Q: How does a small protein grip a helical surface where leucines, isoleucines and tyrosines lie beside aspartates and other polar residues? Covering the greasy groups is favorable, but taking water from their polar neighbors has a price.

The target is an Hpt domain-containing protein from Sessilibacter corallicola, possibly just one domain of it: MAETKYFDSYALSSLKEILAGDFENLLSAYRKDVCEHFDVILHHLKQDDRSGVLKSVHSLKGSSGNIGALAFSKICENFETSVKDNEDSSIEENSRLFFESKTPLLLEIDSLLETCC

The starting design is a 94-residue minibinder: DEGLSGEEKEERRKEKRRKMKENGKKMFKKMKRDFRKYVKELRKNGASEEEVEQEKEEFLPYAFNHVWGILSLMDLEPDYKVIRAIHDEILKDL

A: The binder meets that surface with its first and second helices. All structures and binding effects here are computed, not measured. Each trial mutates the parent sequence, meaning the best binder so far.

Q: True or false: lysine 19 to tyrosine with leucine 73 to isoleucine would cost some binding.

A: True, predicted binding falls. On the first helix, Tyr19 trades lysine's salt bridge to target Asp22 for a hydrogen bond and packing, and binder Asn23 loses its hydrogen bond to that aspartate. On the second, Ile73 keeps target Leu26, Ala29, Tyr30 and Ser63 but loses Asp33. Either mutation could be responsible.

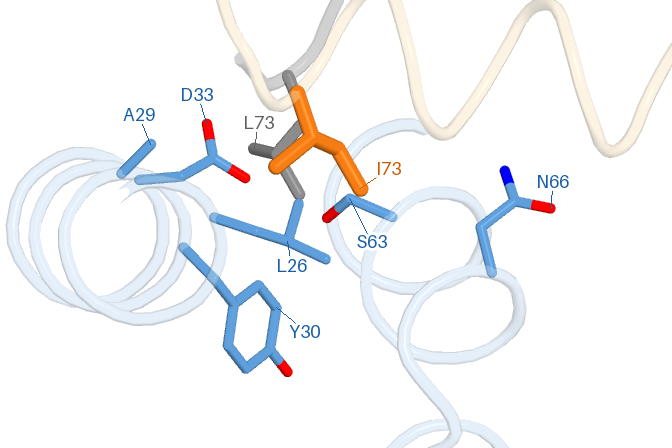
Leucine 73 to isoleucine, with the old side chain gray, the new one orange, and target residues including Leu26, Tyr30 and Asp33 blue. Each close-up shows one of several predicted models, with close polar atoms joined by dashes; the text counts only contacts that most of the models share.

Q: Lysine 19 to tyrosine with leucine 73 to valine: good idea or bad idea for binding?

A: Bad idea; predicted binding drops sharply. The complex is too uncertain to assign contacts. Only position 73 differs from the previous trial, suggesting that the shorter valine fills the space by target Leu26 and Tyr30 less well than isoleucine.

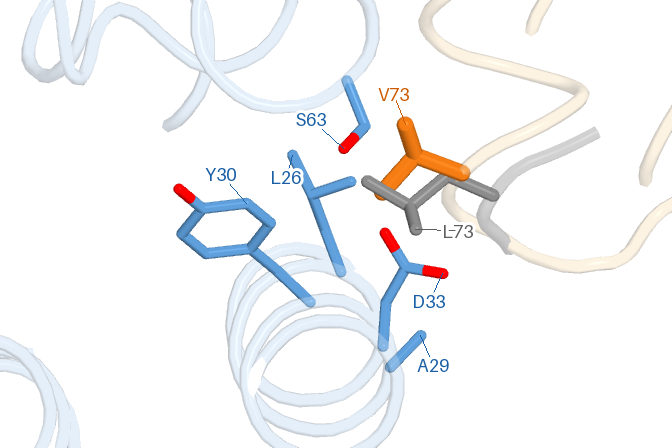
Leucine 73 to valine, with target Leu26, Ala29, Tyr30, Asp33 and Ser63.

Q: True or false: with aspartate 34 to phenylalanine, the binder no longer matches the parent sequence.

A: True, it is predicted to bind less well. Asp34, on the first helix, only grazes target Tyr10, and Phe34 merely brushes Tyr10 and Ser14, so the ring probably finds little to pack against. Binder Lys30 gains a salt bridge to target Glu17, and the contacts leave the loss unexplained.

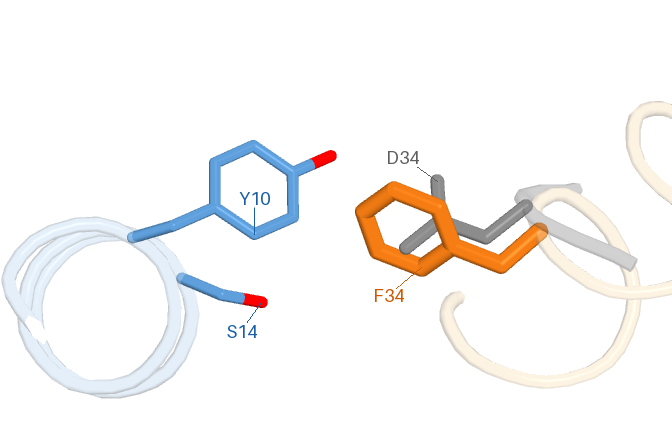
Aspartate 34 to phenylalanine, with target Tyr10 and Ser14.

Q: True or false: asparagine 23 to isoleucine would cost some binding.

A: False; it gains predicted binding and becomes the parent sequence. This first-helix position gives up its hydrogen bond to target Asp22 but stays against Leu19, which plausibly prefers a hydrocarbon neighbor to an amide. Elsewhere, binder Lys30 picks up target Ser14, and binder Leu73 lets go of target Ser63.

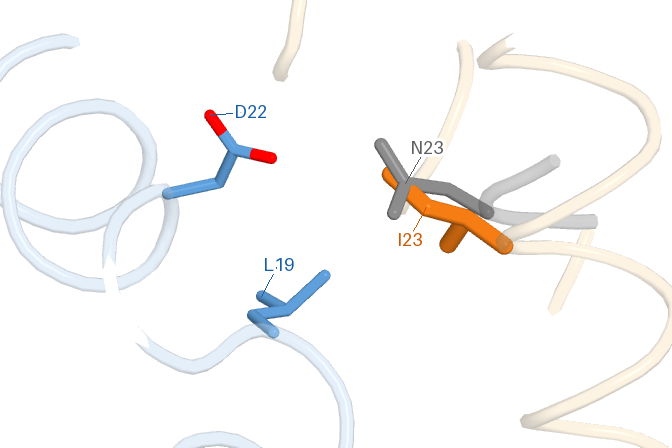
Asparagine 23 to isoleucine, with target Leu19 and Asp22.

Q: Leucine 73 to alanine with methionine 74 to lysine: good idea or bad?

A: Bad; expected binding falls steeply, and no reliable arrangement emerges. In the parent sequence, Leu73 covers target Leu26, Ala29, Tyr30 and Asp33, while its neighbor Met74 covers target Leu19 and Leu26. Shortening one and charging the other probably spoils this largely nonpolar contact, though their effects cannot be separated.

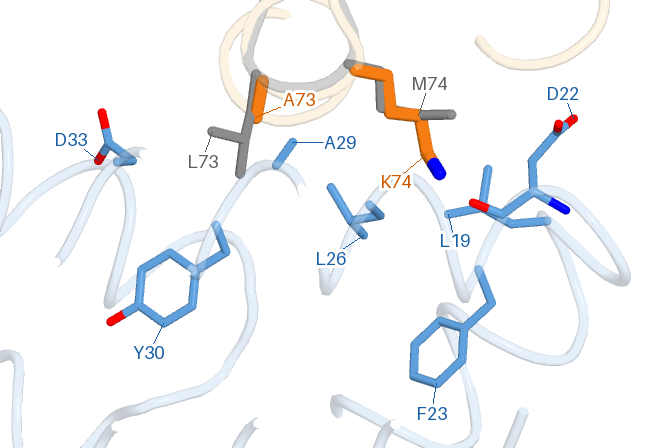
Leucine 73 to alanine and methionine 74 to lysine, overlaid on the earlier design's pose, with target residues including Leu19, Leu26 and Tyr30.

Q: True or false: with methionine 27 to isoleucine and isoleucine 70 to histidine, binding falls short of the parent sequence.

A: True, far short in the prediction, and the binder cannot be placed with confidence. Its Met27 ordinarily rests on target Ile18, and its second-helix Ile70 on target Leu15, Leu26 and Asn66. A polar ring may suit those leucines poorly, but the branched replacement at 27 could also contribute.

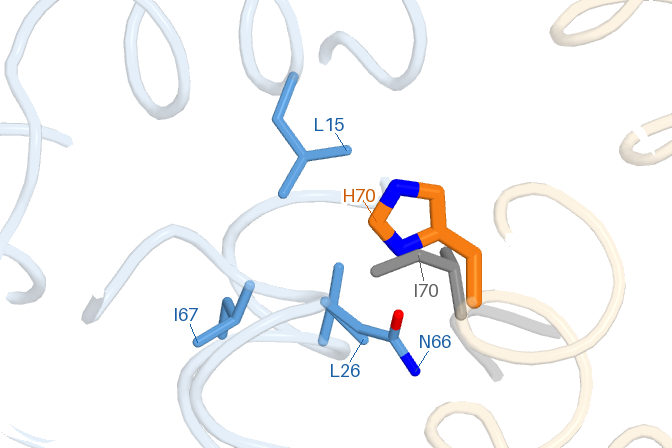
Isoleucine 70 to histidine, with target Leu15, Leu26, Asn66 and Ile67.

Q: True or false: lysine 30 to methionine would give up some binding.

A: True, modelled binding is weaker. Lys30, on the first helix, lies against target Ser14, Glu17 and Ile18. Methionine keeps Ser14 and Ile18 but loses Glu17, suggesting that a positive charge near that glutamate helps.

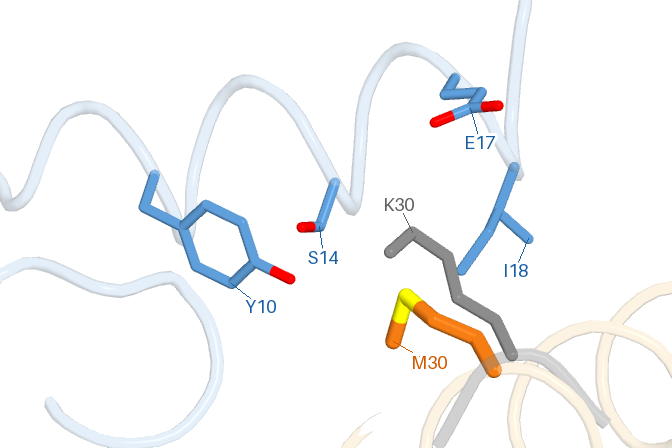
Lysine 30 to methionine, with target Tyr10, Ser14, Glu17 and Ile18.

Q: Is glutamate 77 to leucine a good or bad idea?

A: Neither, really. Predicted binding holds steady, and the parent sequence stays. This binder position sits in a loop, where neither side chain makes lasting contact with the target.

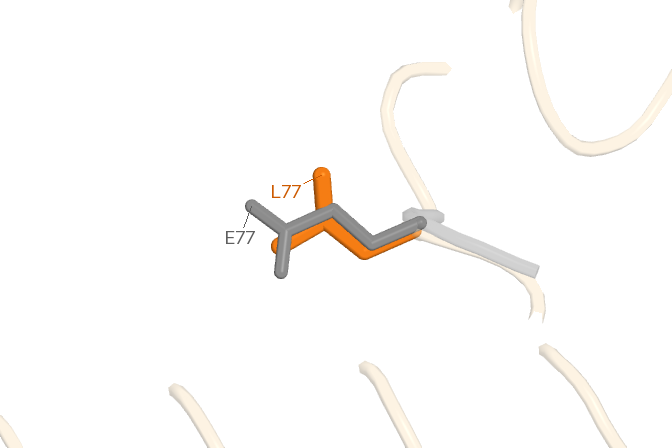
Glutamate 77 to leucine, with no target residue near enough to draw.

Q: True or false: with leucine 60 to lysine, the binder no longer binds as well.

A: False; it is expected to bind about as well, though the mutation is not kept. Neither residue at this second-helix position engages the target consistently, which probably explains why a charge is tolerated.

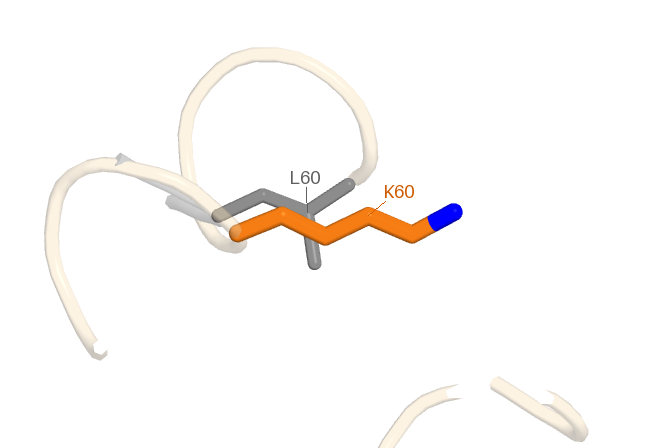
Leucine 60 to lysine, with no target residue within drawing range.

Q: True or false: lysine 19 to leucine with methionine 27 to glycine would cost binding.

A: True, and the predicted loss is large. The salt bridge to target Asp22 disappears, and glycine hardly reaches target Ile18; it may also loosen the first helix. Binder Ile70 exchanges target Asn66 for Leu19. New salt bridges from binder Lys30 and Arg33 to target Glu17 apparently cannot compensate. Neither mutation can be blamed alone.

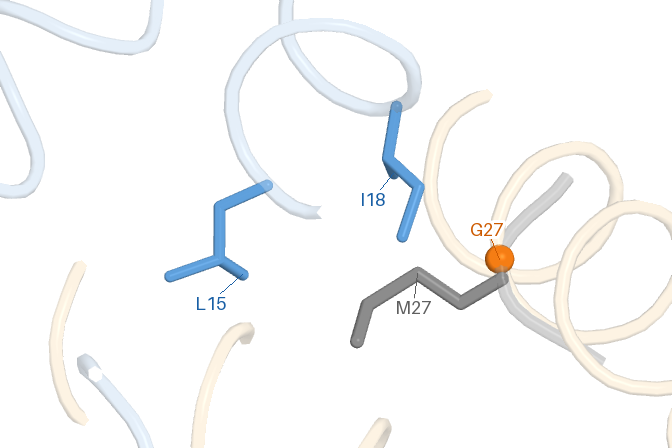
Methionine 27 to glycine, with target Leu15 and Ile18.

Q: Isoleucine 23 to leucine with isoleucine 70 to valine: good idea or bad?

A: Bad; computed binding drops a long way. Binder Leu23 still meets target Leu19, while binder Val70 keeps target Leu26 and Asn66 but loses Leu15. Being one carbon smaller, valine may leave a gap, although the new shape at 23 could matter too.

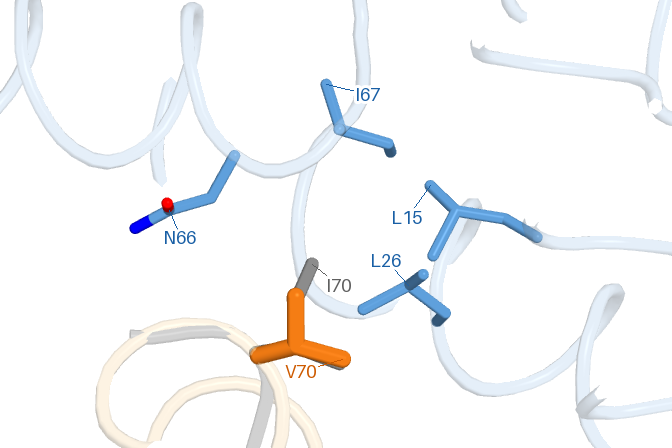
Isoleucine 70 to valine, with target Leu15, Leu26, Asn66 and Ile67.

Q: True or false: lysine 30 to arginine leaves the binder weaker than the parent sequence.

A: False; predicted binding is about equal, and lysine stays. Arginine preserves the packing against target Ser14 and Ile18 and forms a salt bridge with Glu17. Both side chains offer a long stem and a positive tip, so they probably do similar work.

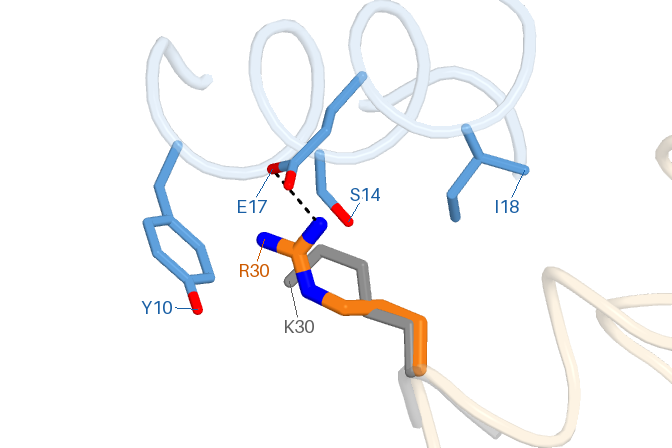
Lysine 30 to arginine, with target Tyr10, Ser14, Glu17 and Ile18.

Q: True or false: glycine 69 to threonine would sacrifice some binding.

A: False; modelled binding is retained. Gly69, on the second helix, only skims target Asn66, whereas threonine settles against it. The added contact brings no clear benefit, and the mutation is not carried forward.

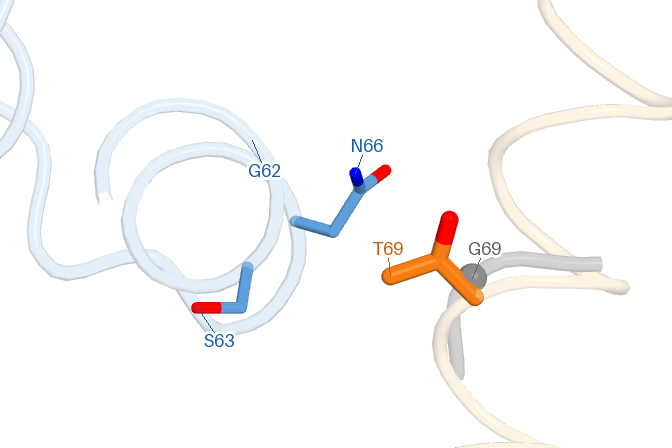
Glycine 69 to threonine, with target Gly62, Ser63 and Asn66.

Q: Lysine 26 to isoleucine with lysine 30 to asparagine: good or bad for binding?

A: Bad; predicted affinity drops. Both first-helix lysines lean on target Ile18. Binder Ile26 scarcely reaches it, and Asn30 keeps it but loses target Ser14 and Glu17. Lost reach or lost charge at either position may be the cause.

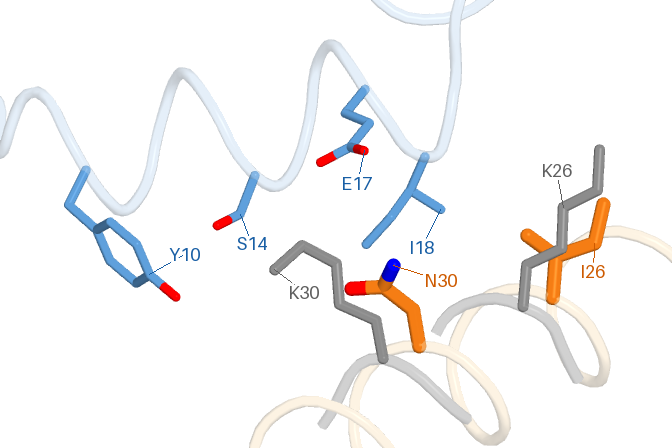
Lysine 26 to isoleucine and lysine 30 to asparagine, with target Tyr10, Ser14, Glu17 and Ile18.

Q: True or false: with isoleucine 23 to tyrosine and lysine 30 to methionine, the binder no longer matches the parent sequence's binding.

A: False; it is predicted to bind better, and both mutations enter the parent sequence. Tyr23 keeps target Leu19, adds packing against Ile18 and Asp22, and hydrogen-bonds to Asp22. Binder Met30 again loses target Glu17, while binder Asp34 now rests against target Tyr10. Since methionine alone does worse on the same parent sequence, tyrosine probably drives the gain, its ring suiting the nonpolar residues and its hydroxyl the aspartate.

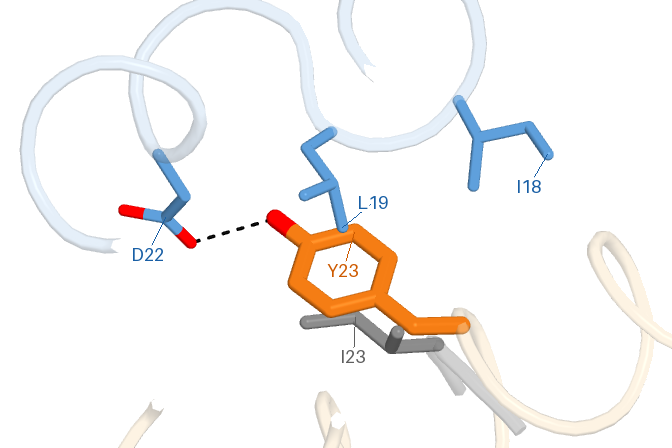
Isoleucine 23 to tyrosine, with target Ile18, Leu19 and Asp22.

Q: True or false: arginine 33 to tryptophan would cost some binding.

A: False; expected binding is essentially unchanged, and arginine stays. Neither side chain holds a contact with the target from this first-helix position, so the large ring presumably has nothing to cover.

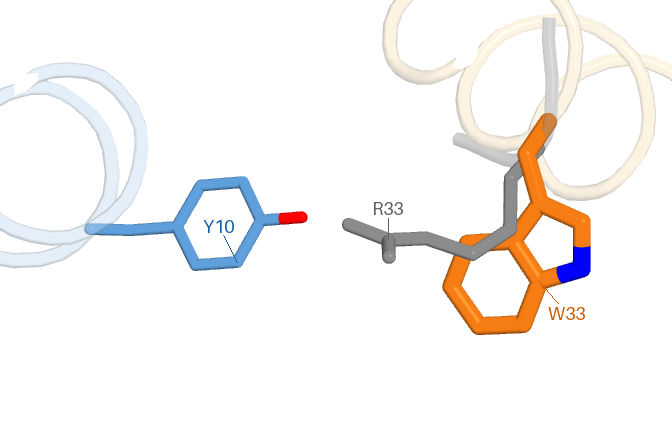
Arginine 33 to tryptophan, with target Tyr10.

Q: Isoleucine 70 to valine with leucine 73 to glutamate: good idea or bad?

A: Bad; predicted binding is much weaker. Binder Val70 loses target Leu15 and Leu26, keeping only Asn66. Binder Glu73 leaves target Leu26, Ala29, Tyr30 and Asp33 to touch Ser63 and hydrogen-bond with Asn66. Together the mutations seem to trade hydrophobic packing for polar contacts that cannot replace it.

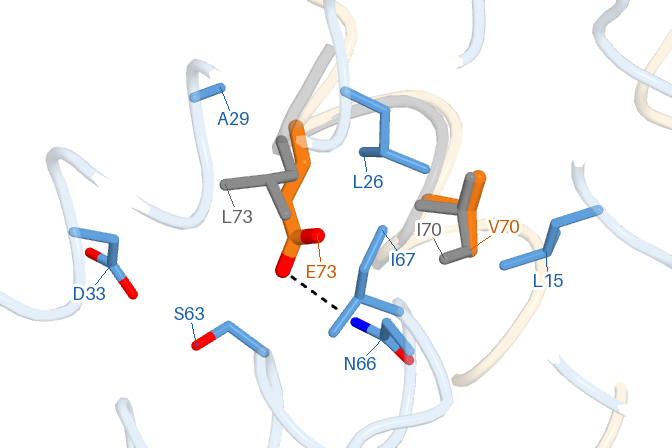
Isoleucine 70 to valine and leucine 73 to glutamate, with target residues including Leu15, Leu26, Ser63 and Asn66.

Q: True or false: with tyrosine 23 to arginine and leucine 73 to phenylalanine, binding falls below that of the parent sequence.

A: True, far below in the prediction, with no trustworthy structure to inspect. Arginine may not replace tyrosine's fit against target Ile18, Leu19 and Asp22, and phenylalanine may be too bulky for leucine's place by target Leu26 and Tyr30. Either or both could matter.

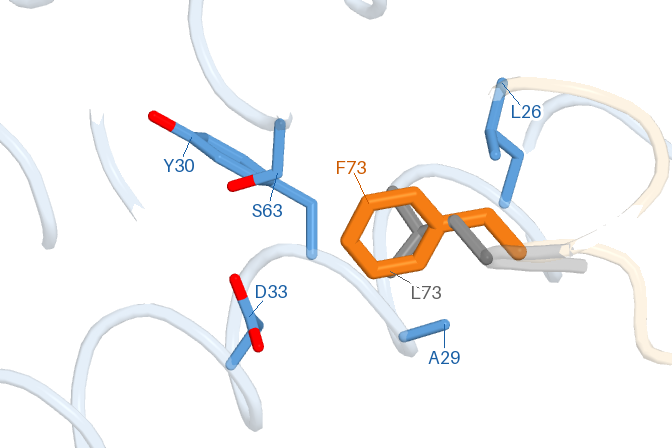
Leucine 73 to phenylalanine, with target Leu26, Ala29, Tyr30, Asp33 and Ser63.

Q: True or false: arginine 33 to phenylalanine with aspartate 34 to valine would lose some binding.

A: True, computed binding declines. Binder position 33 still has no stable partner. Its neighbor Asp34 packs against and hydrogen-bonds to target Tyr10, whereas valine only brushes it. Losing that bond is a plausible cause, though this trial does not isolate it.

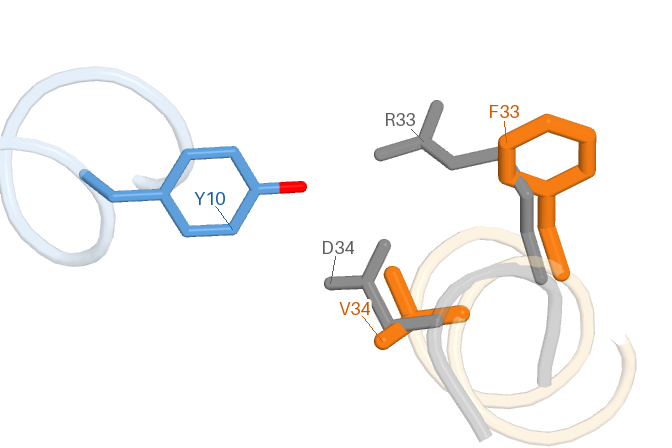
Arginine 33 to phenylalanine and aspartate 34 to valine, with target Tyr10.

Q: Which design comes out best overall?

A: The one carrying asparagine 23 to tyrosine, reached by way of isoleucine, and lysine 30 to methionine. It is predicted to bind far better than the start, with a confidently modelled interface.

Its sequence is: DEGLSGEEKEERRKEKRRKMKEYGKKMFKMMKRDFRKYVKELRKNGASEEEVEQEKEEFLPYAFNHVWGILSLMDLEPDYKVIRAIHDEILKDL

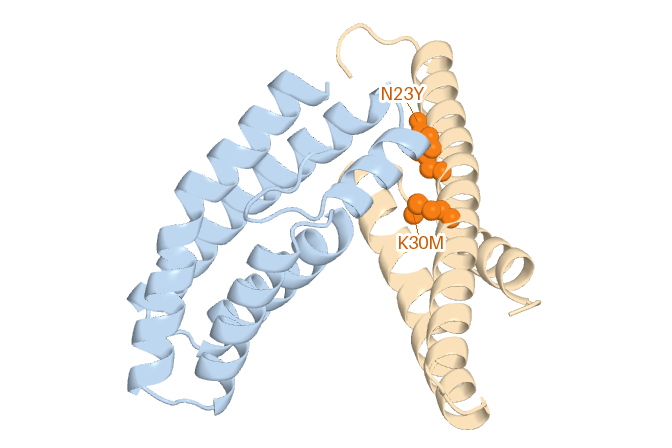
The whole final complex, with the target pale blue, the binder pale orange, and side chains that differ from the start as orange spheres.

Q: What does this target want from a binder?

A: On the binder's second helix, the predictions favor nonpolar Ile70, Leu73 and Met74 over target Leu15, Leu19, Leu26, Ala29 and Tyr30, with binder His66 hydrogen-bonding to target Asn66. Every trial altering that nonpolar group does worse, although each involves paired mutations.

On the first helix, they favor Tyr23, which combines packing with a hydrogen bond to target Asp22, and a positive Lys19 bridging to the same aspartate. The binder's long Lys26, Met27 and Met30 cover target Ile18, and its Asp34 hydrogen-bonds to target Tyr10. Methionine at 30 is not shown to be a gain in itself: alongside binder Ile23, lysine does better, and arginine about matches lysine.

The predictions offer little reward for the mutations at binder positions 33, 60, 69 and 77. They argue against hydrophobic replacements for Asp34, against shortening the side chains that reach the target's leucines and Ile18, and against putting charged or bulkier groups into the second helix's nonpolar patch.